Scientist: The target is an archaeal M67 family peptidase: MRVSGKLVKKMVEHAREKAEEEEVCGIILGKNNRALMVMRATNTSENPEYIYSMSARDIIRASDTAEELGYEVIGFYHSHPCGSPVPSGIDVARATWDGAYYIILNLKGNIKAWRWQENKKRFSEEKLIIE

The starting design is a 93-residue minibinder: MRVDLEALAREAIRIAKRRYPGEIVVRSVEVNEEEGYVEVFLLVDDTPRVVLARYNLRFETLTLFYAIEIGGGYRIFRFTRYKRSPADLQRLQ

Here is the predicted structure of the unmutated complex.
Amino acid sequence: MRVSGKLVKKMVEHAREKAEEEEVCGIILGKNNRALMVMRATNTSENPEYIYSMSARDIIRASDTAEELGYEVIGFYHSHPCGSPVPSGIDVARATWDGAYYIILNLKGNIKAWRWQENKKRFSEEKLIIE
Amino acid sequence: MRVDLEALAREAIRIAKRRYPGEIVVRSVEVNEEEGYVEVFLLVDDTPRVVLARYNLRFETLTLFYAIEIGGGYRIFRFTRYKRSPADLQRLQ
């Protein structure tokens, strides 16, 4: 997965605004394996310190925006404020977007990319190229 | 300018049945010409599964958002998008 340093900075800034209080989440727009834009989403989880859940409104808005710009929704990002950039058991249980890119980051700025494989019900680590 | 709402609903149901072969009924239709969309809200049998079919009047695309009803809201877990002109909707029944 290819992502600009500017987009990485935007995701890290989003996570740092909530610090250790909440996981943040957002939607990645782009083409193929290249991220071109990120959109913040609201974490609607009842337990946002440990779990994220994106609102349907944010997903619909991202789909509309992608259409207007000629992009696609290619993935998502979320933060583990007190953890590693590795999918949790909850992330595995809740993932449903086959072939989507998942960027996971923490407040230290550690960041990894993953791909969800619906048929295997697992994440595979994806090479993250920051350009 | 105008899209046939019944043809749109039939096409949305037809596509949704590829994933959900049970009975699918229309709960509501919202037309929003100012924002440039039509939404058809589909219920899948007596399950918590719903499909929001959103038609973009400008790009002539039909996007199906697949969701599960949870606690008075819904969680979208997938969507697919199709190019469908008004003429396409008429030919597809």
């Amino acid at each position: 997965m290819r992502v600009s340093g500017k987009l990485v900075k935007k995701m890290v800034e989003h996570a740092r605004e909530k610090a250790e209080e909440e996981e943040v989440c957002g939607i990645i727009l782009g083409k193929n394996n290249r991220a071109l834009m990120v959109m913040r989403a609201t974490n609607t989880s009842e337990n946002p310190e440990y779990i994220y859940s994106m609102s349907a409104r944010d997903i619909i808005r991202a789909s509309d925006t992608a259409e207007e710009l000629g992009y696609e929704v290619i993935g998502f990002y979320h933060s583990h404020p007190c953890g590693s950039p590795v999918p949790s058991g909850i992330d595995v249980a809740r993932a449903t977007w086959d072939g989507a890119y998942y960027i996971i980051l923490n407040l230290k700025g550690n960041i990894k990319a993953w791909r969800w494989q619906e048929n295997k019900k697992r994440f595979s680590e994806e090479k993250l190229i920051i350009e | 300018m105008r899209v046939d709402l019944e043809a749109l609903a039939r096409e949305a149901i037809r596509i949704a049945k590829r994933r959900y072969p049970g009975e699918i009924v229309v709960r509501s239709v919202e037309v929003n010409e100012e924002e440039g969309y039509v939404e058809v809200f589909l219920l899948v049998d007596d399950t918590p599964r719903v499909v929001l079919a959103r038609y973009n009047l400008r790009f002539e695309t039909l996007t199906l958002f697949y969701a599960i009803e949870i606690g008075g809201g819904y969680r979208i877990f997938r969507f697919t998008r199709y190019k469908r002109s008004p003429a396409d909707l008429q030919r597809l029944q």

How does it sit on the target?

Colleague: Every structure and outcome here comes from computation, not measurement. The binder lays its strands across a target helix. Binder Leu52, Phe65, Ile76 and Phe79 cover a largely hydrophobic patch around target Ile59, Ile60 and Trp97. Binder Arg54 forms a salt bridge with target Asp64, while binder Asn56, Thr61 and Arg81 make polar contacts with target Glu67.

Scientist: What does the binder mutation Gly72→Lys do to target engagement?

Colleague: It probably strengthens it, and this variant becomes the current lead. Neither residue at this loop position touches the target steadily, so the contacts don't explain the gain.

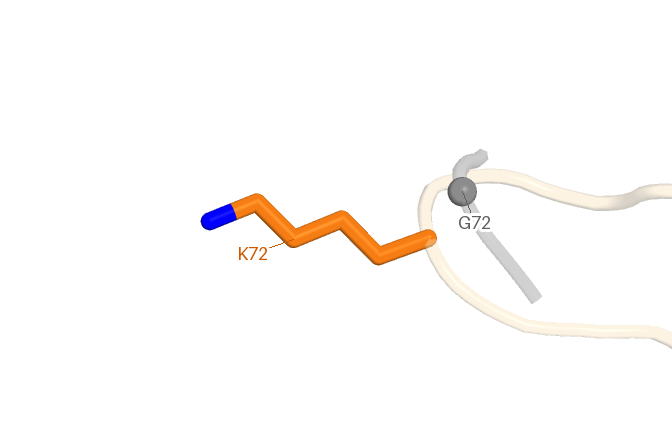
Gly72→Lys, with the old residue gray and the new orange; target residues, blue in close-ups, are too distant to appear here. In every panel, a dashed line is a polar contact in that particular model; some don't hold up in repeat predictions, and the text doesn't count them.

Scientist: Would Phe59→Met + Phe77→Thr compromise the binder's hold?

Colleague: Unlikely; the hold probably stays the same, so the lead stands. In a binder loop, Met59 keeps the contact with target Glu67 but loses Glu68. On strand 5, Thr77 still rests against target Thr96, without the former backbone hydrogen bond. The pose shifts and binder Glu35 pairs with target Arg57, which may offset the losses.

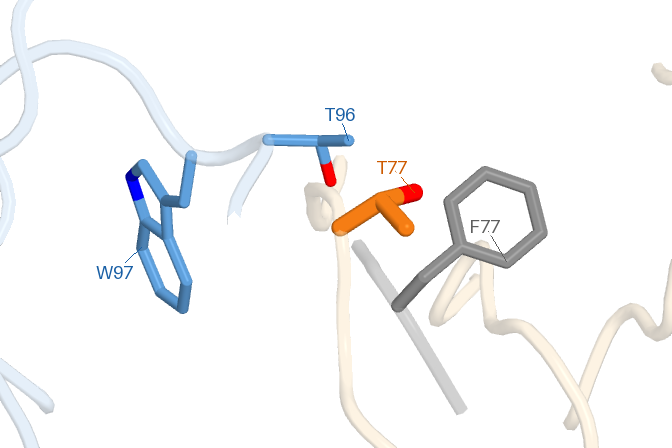
Phe77→Thr beside target Thr96 and Trp97.

Scientist: Pick the word for binding with Arg54→Gln + Ile76→Val: stronger or weaker?

Colleague: Far weaker, by prediction. On strand 3, neutral Gln54 makes a hydrogen bond to target Asp64 where arginine makes a salt bridge. On strand 5, the shorter Val76 keeps target Ile59 and Trp97 but loses Ala56 and Ile60 as the pose moves. Lost charge pairing, thinner packing or both could be responsible.

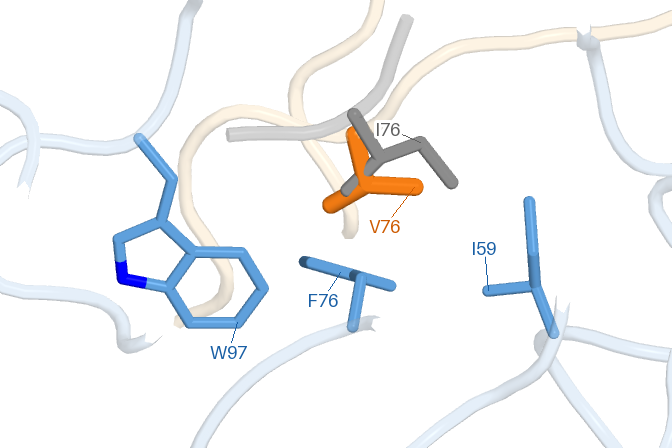
Ile76→Val near target Ile59, Phe76 and Trp97, with the old binder laid onto the new pose.

Scientist: Does Thr61→Phe + Arg81→Leu help or hurt?

Colleague: It is predicted to hurt badly. In the current lead, Thr61 on strand 4 hydrogen-bonds to target Glu67, and Arg81 on strand 5 forms a salt bridge with that glutamate and hydrogen-bonds to target Ser63. Both replacements still touch Glu67 in a shifted pose, but those polar bonds disappear. Covering a carboxylate with hydrophobic groups while removing its partners is plausibly costly.

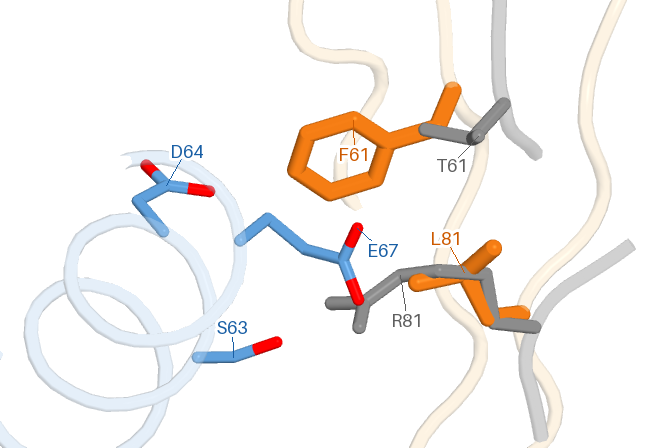
Thr61→Phe + Arg81→Leu with target Ser63, Asp64 and Glu67.

Scientist: Good or bad for binding: Phe77→Leu + Arg78→Gly?

Colleague: Good, as modelled, and both join Lys72 in the current lead. On strand 5, Leu77 stays against target Thr96, trading a backbone hydrogen bond there for one with the backbone of target Trp97. Binder position 78 only grazes Trp97 before and after. The binder resettles, bringing its Glu35 into a salt bridge with target Arg57 and its Tyr37 onto target Ala56. That new seating may contribute, though neither mutation can be credited alone.

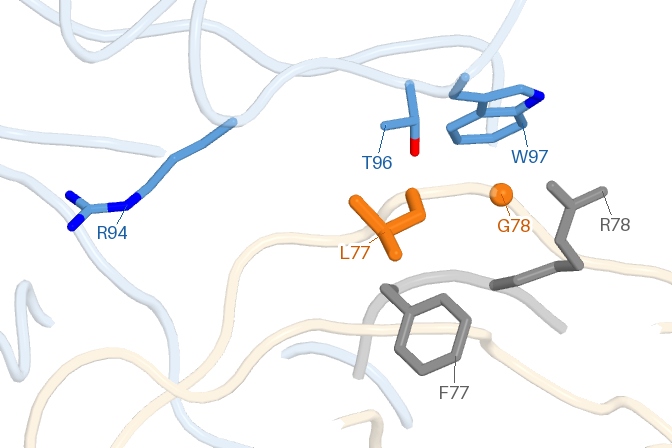
Phe77→Leu + Arg78→Gly alongside target Arg94, Thr96 and Trp97.

Scientist: Say we put Ile68→Met + Arg75→Leu into the binder. Gain, loss or no real change?

Colleague: A predicted loss. Position 68, on strand 4, just brushes target Arg94 either way. Arg75, on strand 5, forms a salt bridge with target Asp91 and a hydrogen bond to the backbone of target Tyr52. Leucine preserves the packing against target Tyr52 and Arg94 but makes neither bond, so it is the likelier cause.

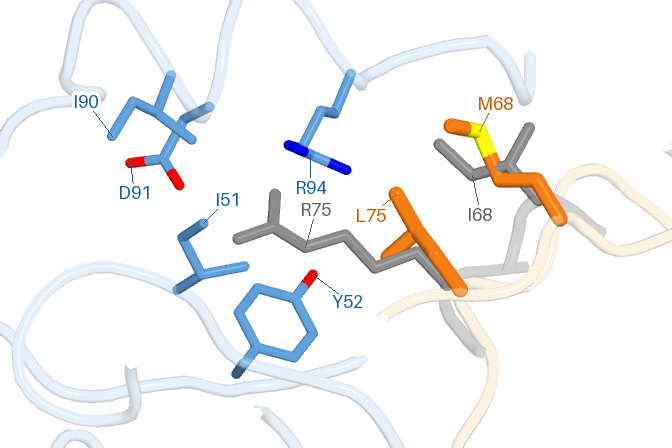
Ile68→Met + Arg75→Leu near target Tyr52, Asp91 and Arg94.

Scientist: Predict the consequence of Phe65→Ser + Ile76→Phe for engagement.

Colleague: Probably much weaker engagement, with no reliable placement of the binder. In the current lead, Phe65 on strand 4 covers target Ile59, Ile60 and Ser63, and binder Ile76 fits against target Ile59, Phe76 and Trp97. Serine may leave a hollow and phenylalanine may crowd its neighbours, but without a trustworthy pose that is conjecture.

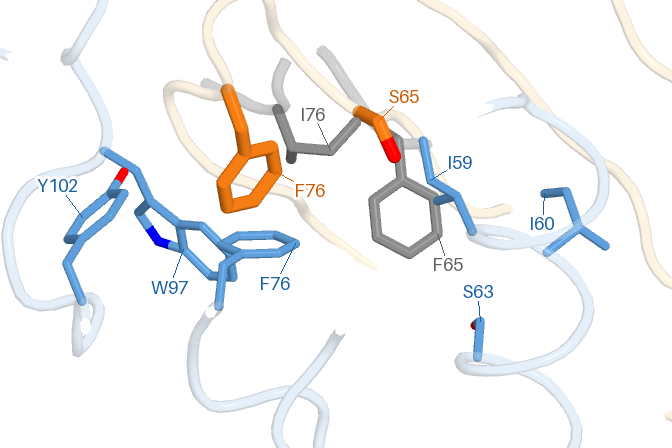
Phe65→Ser + Ile76→Phe laid onto the earlier pose, near target Ile59, Ile60, Phe76 and Trp97.

Scientist: Is Arg75→Phe likely to compromise the hold?

Colleague: Yes, it probably does. The ring lies against target Tyr52 and Tyr102, but gives up the salt bridge to target Asp91 and the hydrogen bond to Tyr52's backbone. Aromatic packing apparently cannot replace arginine's polar interactions.

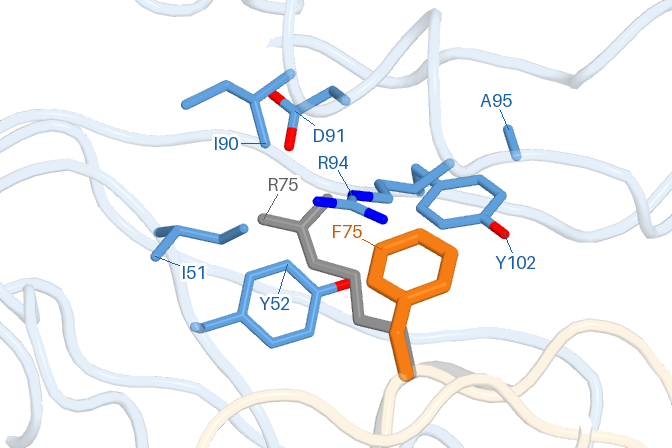
Arg75→Phe among target Tyr52, Asp91, Arg94 and Tyr102.

Scientist: Stronger or weaker with Glu39→Tyr + Ile70→His?

Colleague: Much weaker, in the prediction. Glu39 on strand 2 touches target Ala56, while Ile70 on strand 4 contacts target Ser53 and Arg94, with a backbone hydrogen bond to the serine. Neither replacement keeps a steady contact, and the shifted binder loses its salt bridge to target Arg57. One or both rings may fit poorly here.

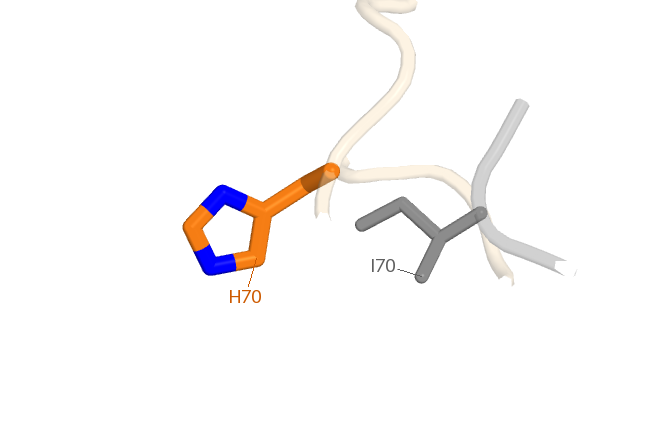
Ile70→His, with the old binder laid onto the new pose and no target residue near enough to draw.

Scientist: Does Glu35→Asp + Ile76→Leu help or hurt?

Colleague: Neither, as computed, so the lead is unchanged. In its loop, binder Asp35 still pairs with target Arg57. Binder Leu76 keeps target Ile59, Phe76 and Trp97 and adds a backbone hydrogen bond to Thr96. Preserving charge at one site and hydrophobic bulk at the other seems sufficient.

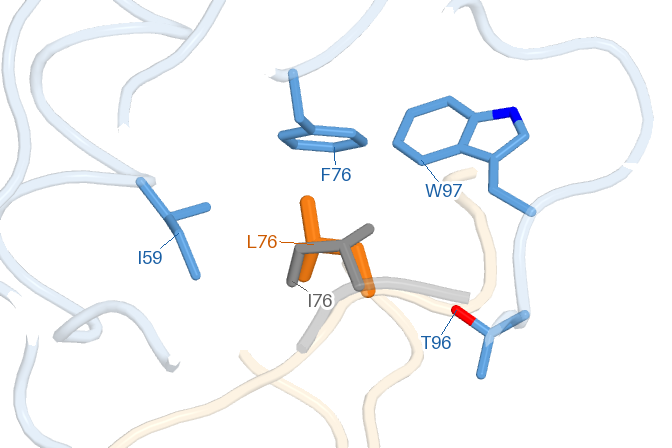
Ile76→Leu with target Ile59, Phe76, Thr96 and Trp97.

Scientist: Is Arg75→Leu alone good or bad for binding?

Colleague: Bad, by prediction. Leucine again touches target Tyr52 and Arg94 without arginine's polar bonds, and binder Ile76 slips off target Trp97. This trial shows the mutation is harmful without Ile68→Met. Together with the phenylalanine result, it suggests this site favors a positive hydrogen-bond donor.

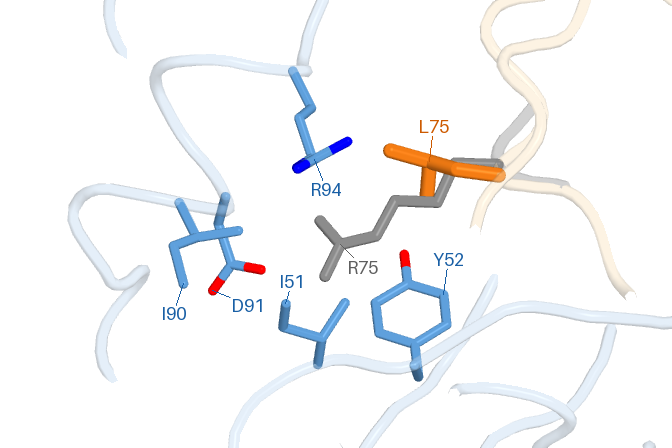
Arg75→Leu beside target Tyr52, Asp91 and Arg94.

Scientist: Suppose the binder carries Lys72→Glu + Phe79→Tyr. Gain, loss or no real change?

Colleague: No real change is expected, and neither is kept. Binder Lys72 only skims target Thr44, and its replacement has no steady partner. On strand 5, Tyr79 retains target Trp97 and adds hydrogen bonds to target Glu72 and the backbone of Val73. However, the pose moves and the salt bridge to target Arg57 breaks, so gains and losses may cancel.

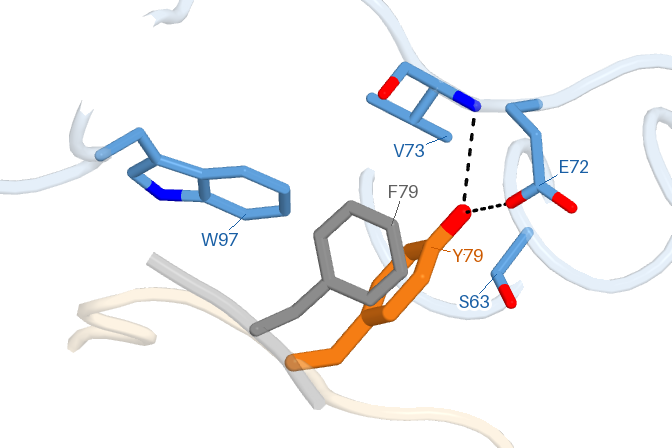
Phe79→Tyr with target Ser63, Glu72, Val73 and Trp97.

Scientist: What would Tyr74→Phe + Phe79→Lys mean for engagement?

Colleague: Probably far weaker engagement; no dependable pose emerges. In the current lead, Tyr74 on strand 5 pairs backbones with target Met54 and touches target Ala56 and Ile59, while binder Phe79 leans on target Trp97. Phenylalanine could in principle keep that backbone bond, which casts suspicion on lysine's charge near a hydrophobic patch, but the missing hydroxyl can't be ruled out.

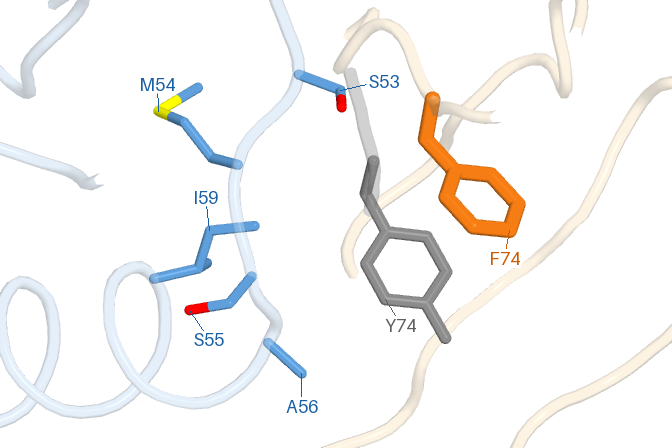
Tyr74→Phe laid onto the earlier pose, near target Met54, Ala56 and Ile59.

Scientist: Would Ile68→Val + Leu77→Ser loosen the hold?

Colleague: Unlikely; it probably stays about equal, and the lead remains. Binder Val68 loses only a glancing contact with target Arg94. Binder Ser77 still meets target Thr96, though the backbone bond to Trp97 goes. Neither that bond nor a large side chain at 77 appears essential.

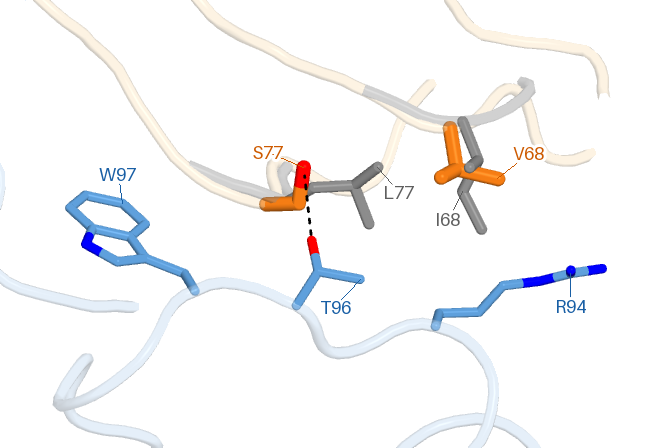
Ile68→Val + Leu77→Ser near target Arg94, Thr96 and Trp97.

Scientist: Which word fits Leu52→Gln + Gly78→Pro: stronger or weaker?

Colleague: Weaker, by a large predicted margin. Leu52 on strand 3 sits against target Ala56 and Ile59, whereas polar glutamine hardly reaches target Ile60. Binder Pro78 gains contact with target Thr96 and Trp97, but the pose shifts and the salt bridge to target Arg57 is lost. Reduced hydrophobic cover or proline's distortion of a strand could explain it.

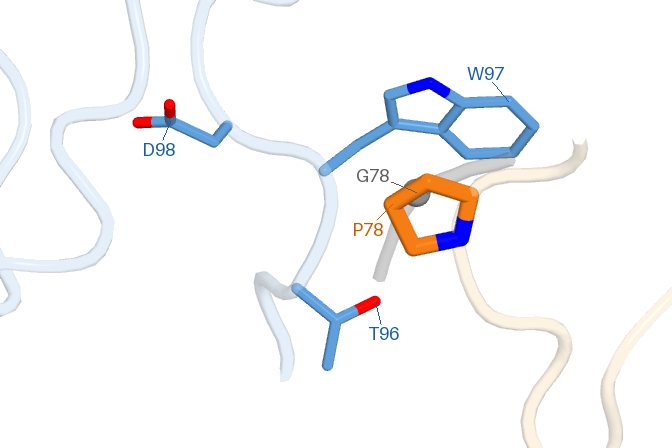
Gly78→Pro beside target Thr96, Trp97 and Asp98.

Scientist: Does Gly71→Asp + Phe79→Gln help or hurt?

Colleague: It helps in the prediction, giving a new lead. Binder Gly71 scarcely meets target Glu46, while aspartate in that loop hydrogen-bonds to target Ser45 and the backbone of Glu46. Those bonds may outweigh the repulsion between the two acids. Binder Gln79 keeps the contact with target Trp97, and the two contributions can't be separated.

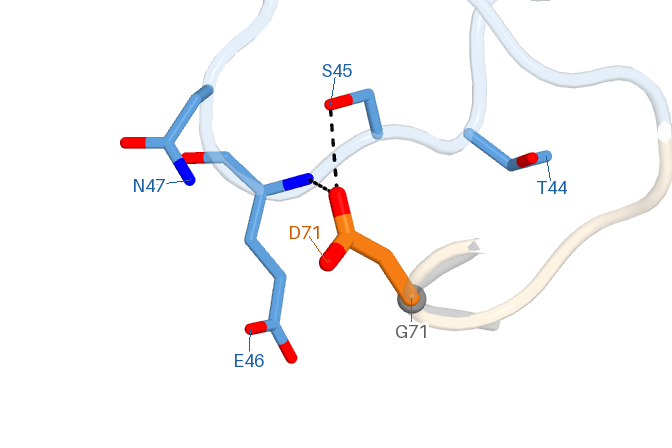
Gly71→Asp with target Thr44, Ser45, Glu46 and Asn47.

Scientist: Which design is best overall?

Colleague: The one carrying Gly71→Asp + Gly72→Lys + Phe77→Leu + Arg78→Gly + Phe79→Gln, predicted to bind far better than the start, with a confidently modelled interface: MRVDLEALAREAIRIAKRRYPGEIVVRSVEVNEEEGYVEVFLLVDDTPRVVLARYNLRFETLTLFYAIEIDKGYRILGQTRYKRSPADLQRLQ

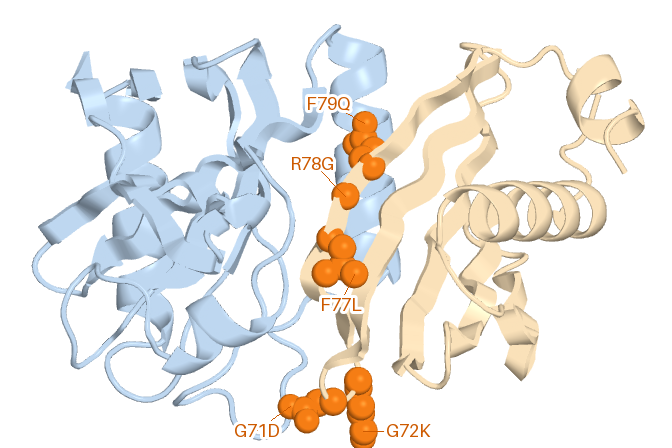
The whole final complex, with the target pale blue, the binder pale orange and side chains that differ from the start as orange spheres.

Scientist: So what does this target want from a binder?

Colleague: The predictions favor a hydrophobic centre, with binder Leu52, Phe65 and isoleucine or leucine at 76 gathered around target Ile59. Around it they favor matched polar partners. The clearest is binder Arg75 for target Asp91 and the Tyr52 backbone. Paired mutations also support binder Arg54 for target Asp64, binder Thr61 and Arg81 for target Glu67, and an acid at binder 35 for target Arg57. Binder Ile70, Asp71 and Tyr74 secure the target's loop residues Ser45, Glu46, Ser53 and Met54.

Binder positions 68 and 77 look tolerant, and 79 accepts phenylalanine, tyrosine or glutamine. The predictions disfavor hydrophobic replacements for the partners of the target's acids. With less certainty about individual blame, they also argue against shrinking, crowding or polarizing the binder's hydrophobic centre, and against rings at its positions 39 and 70, proline at 78 and lysine at 79.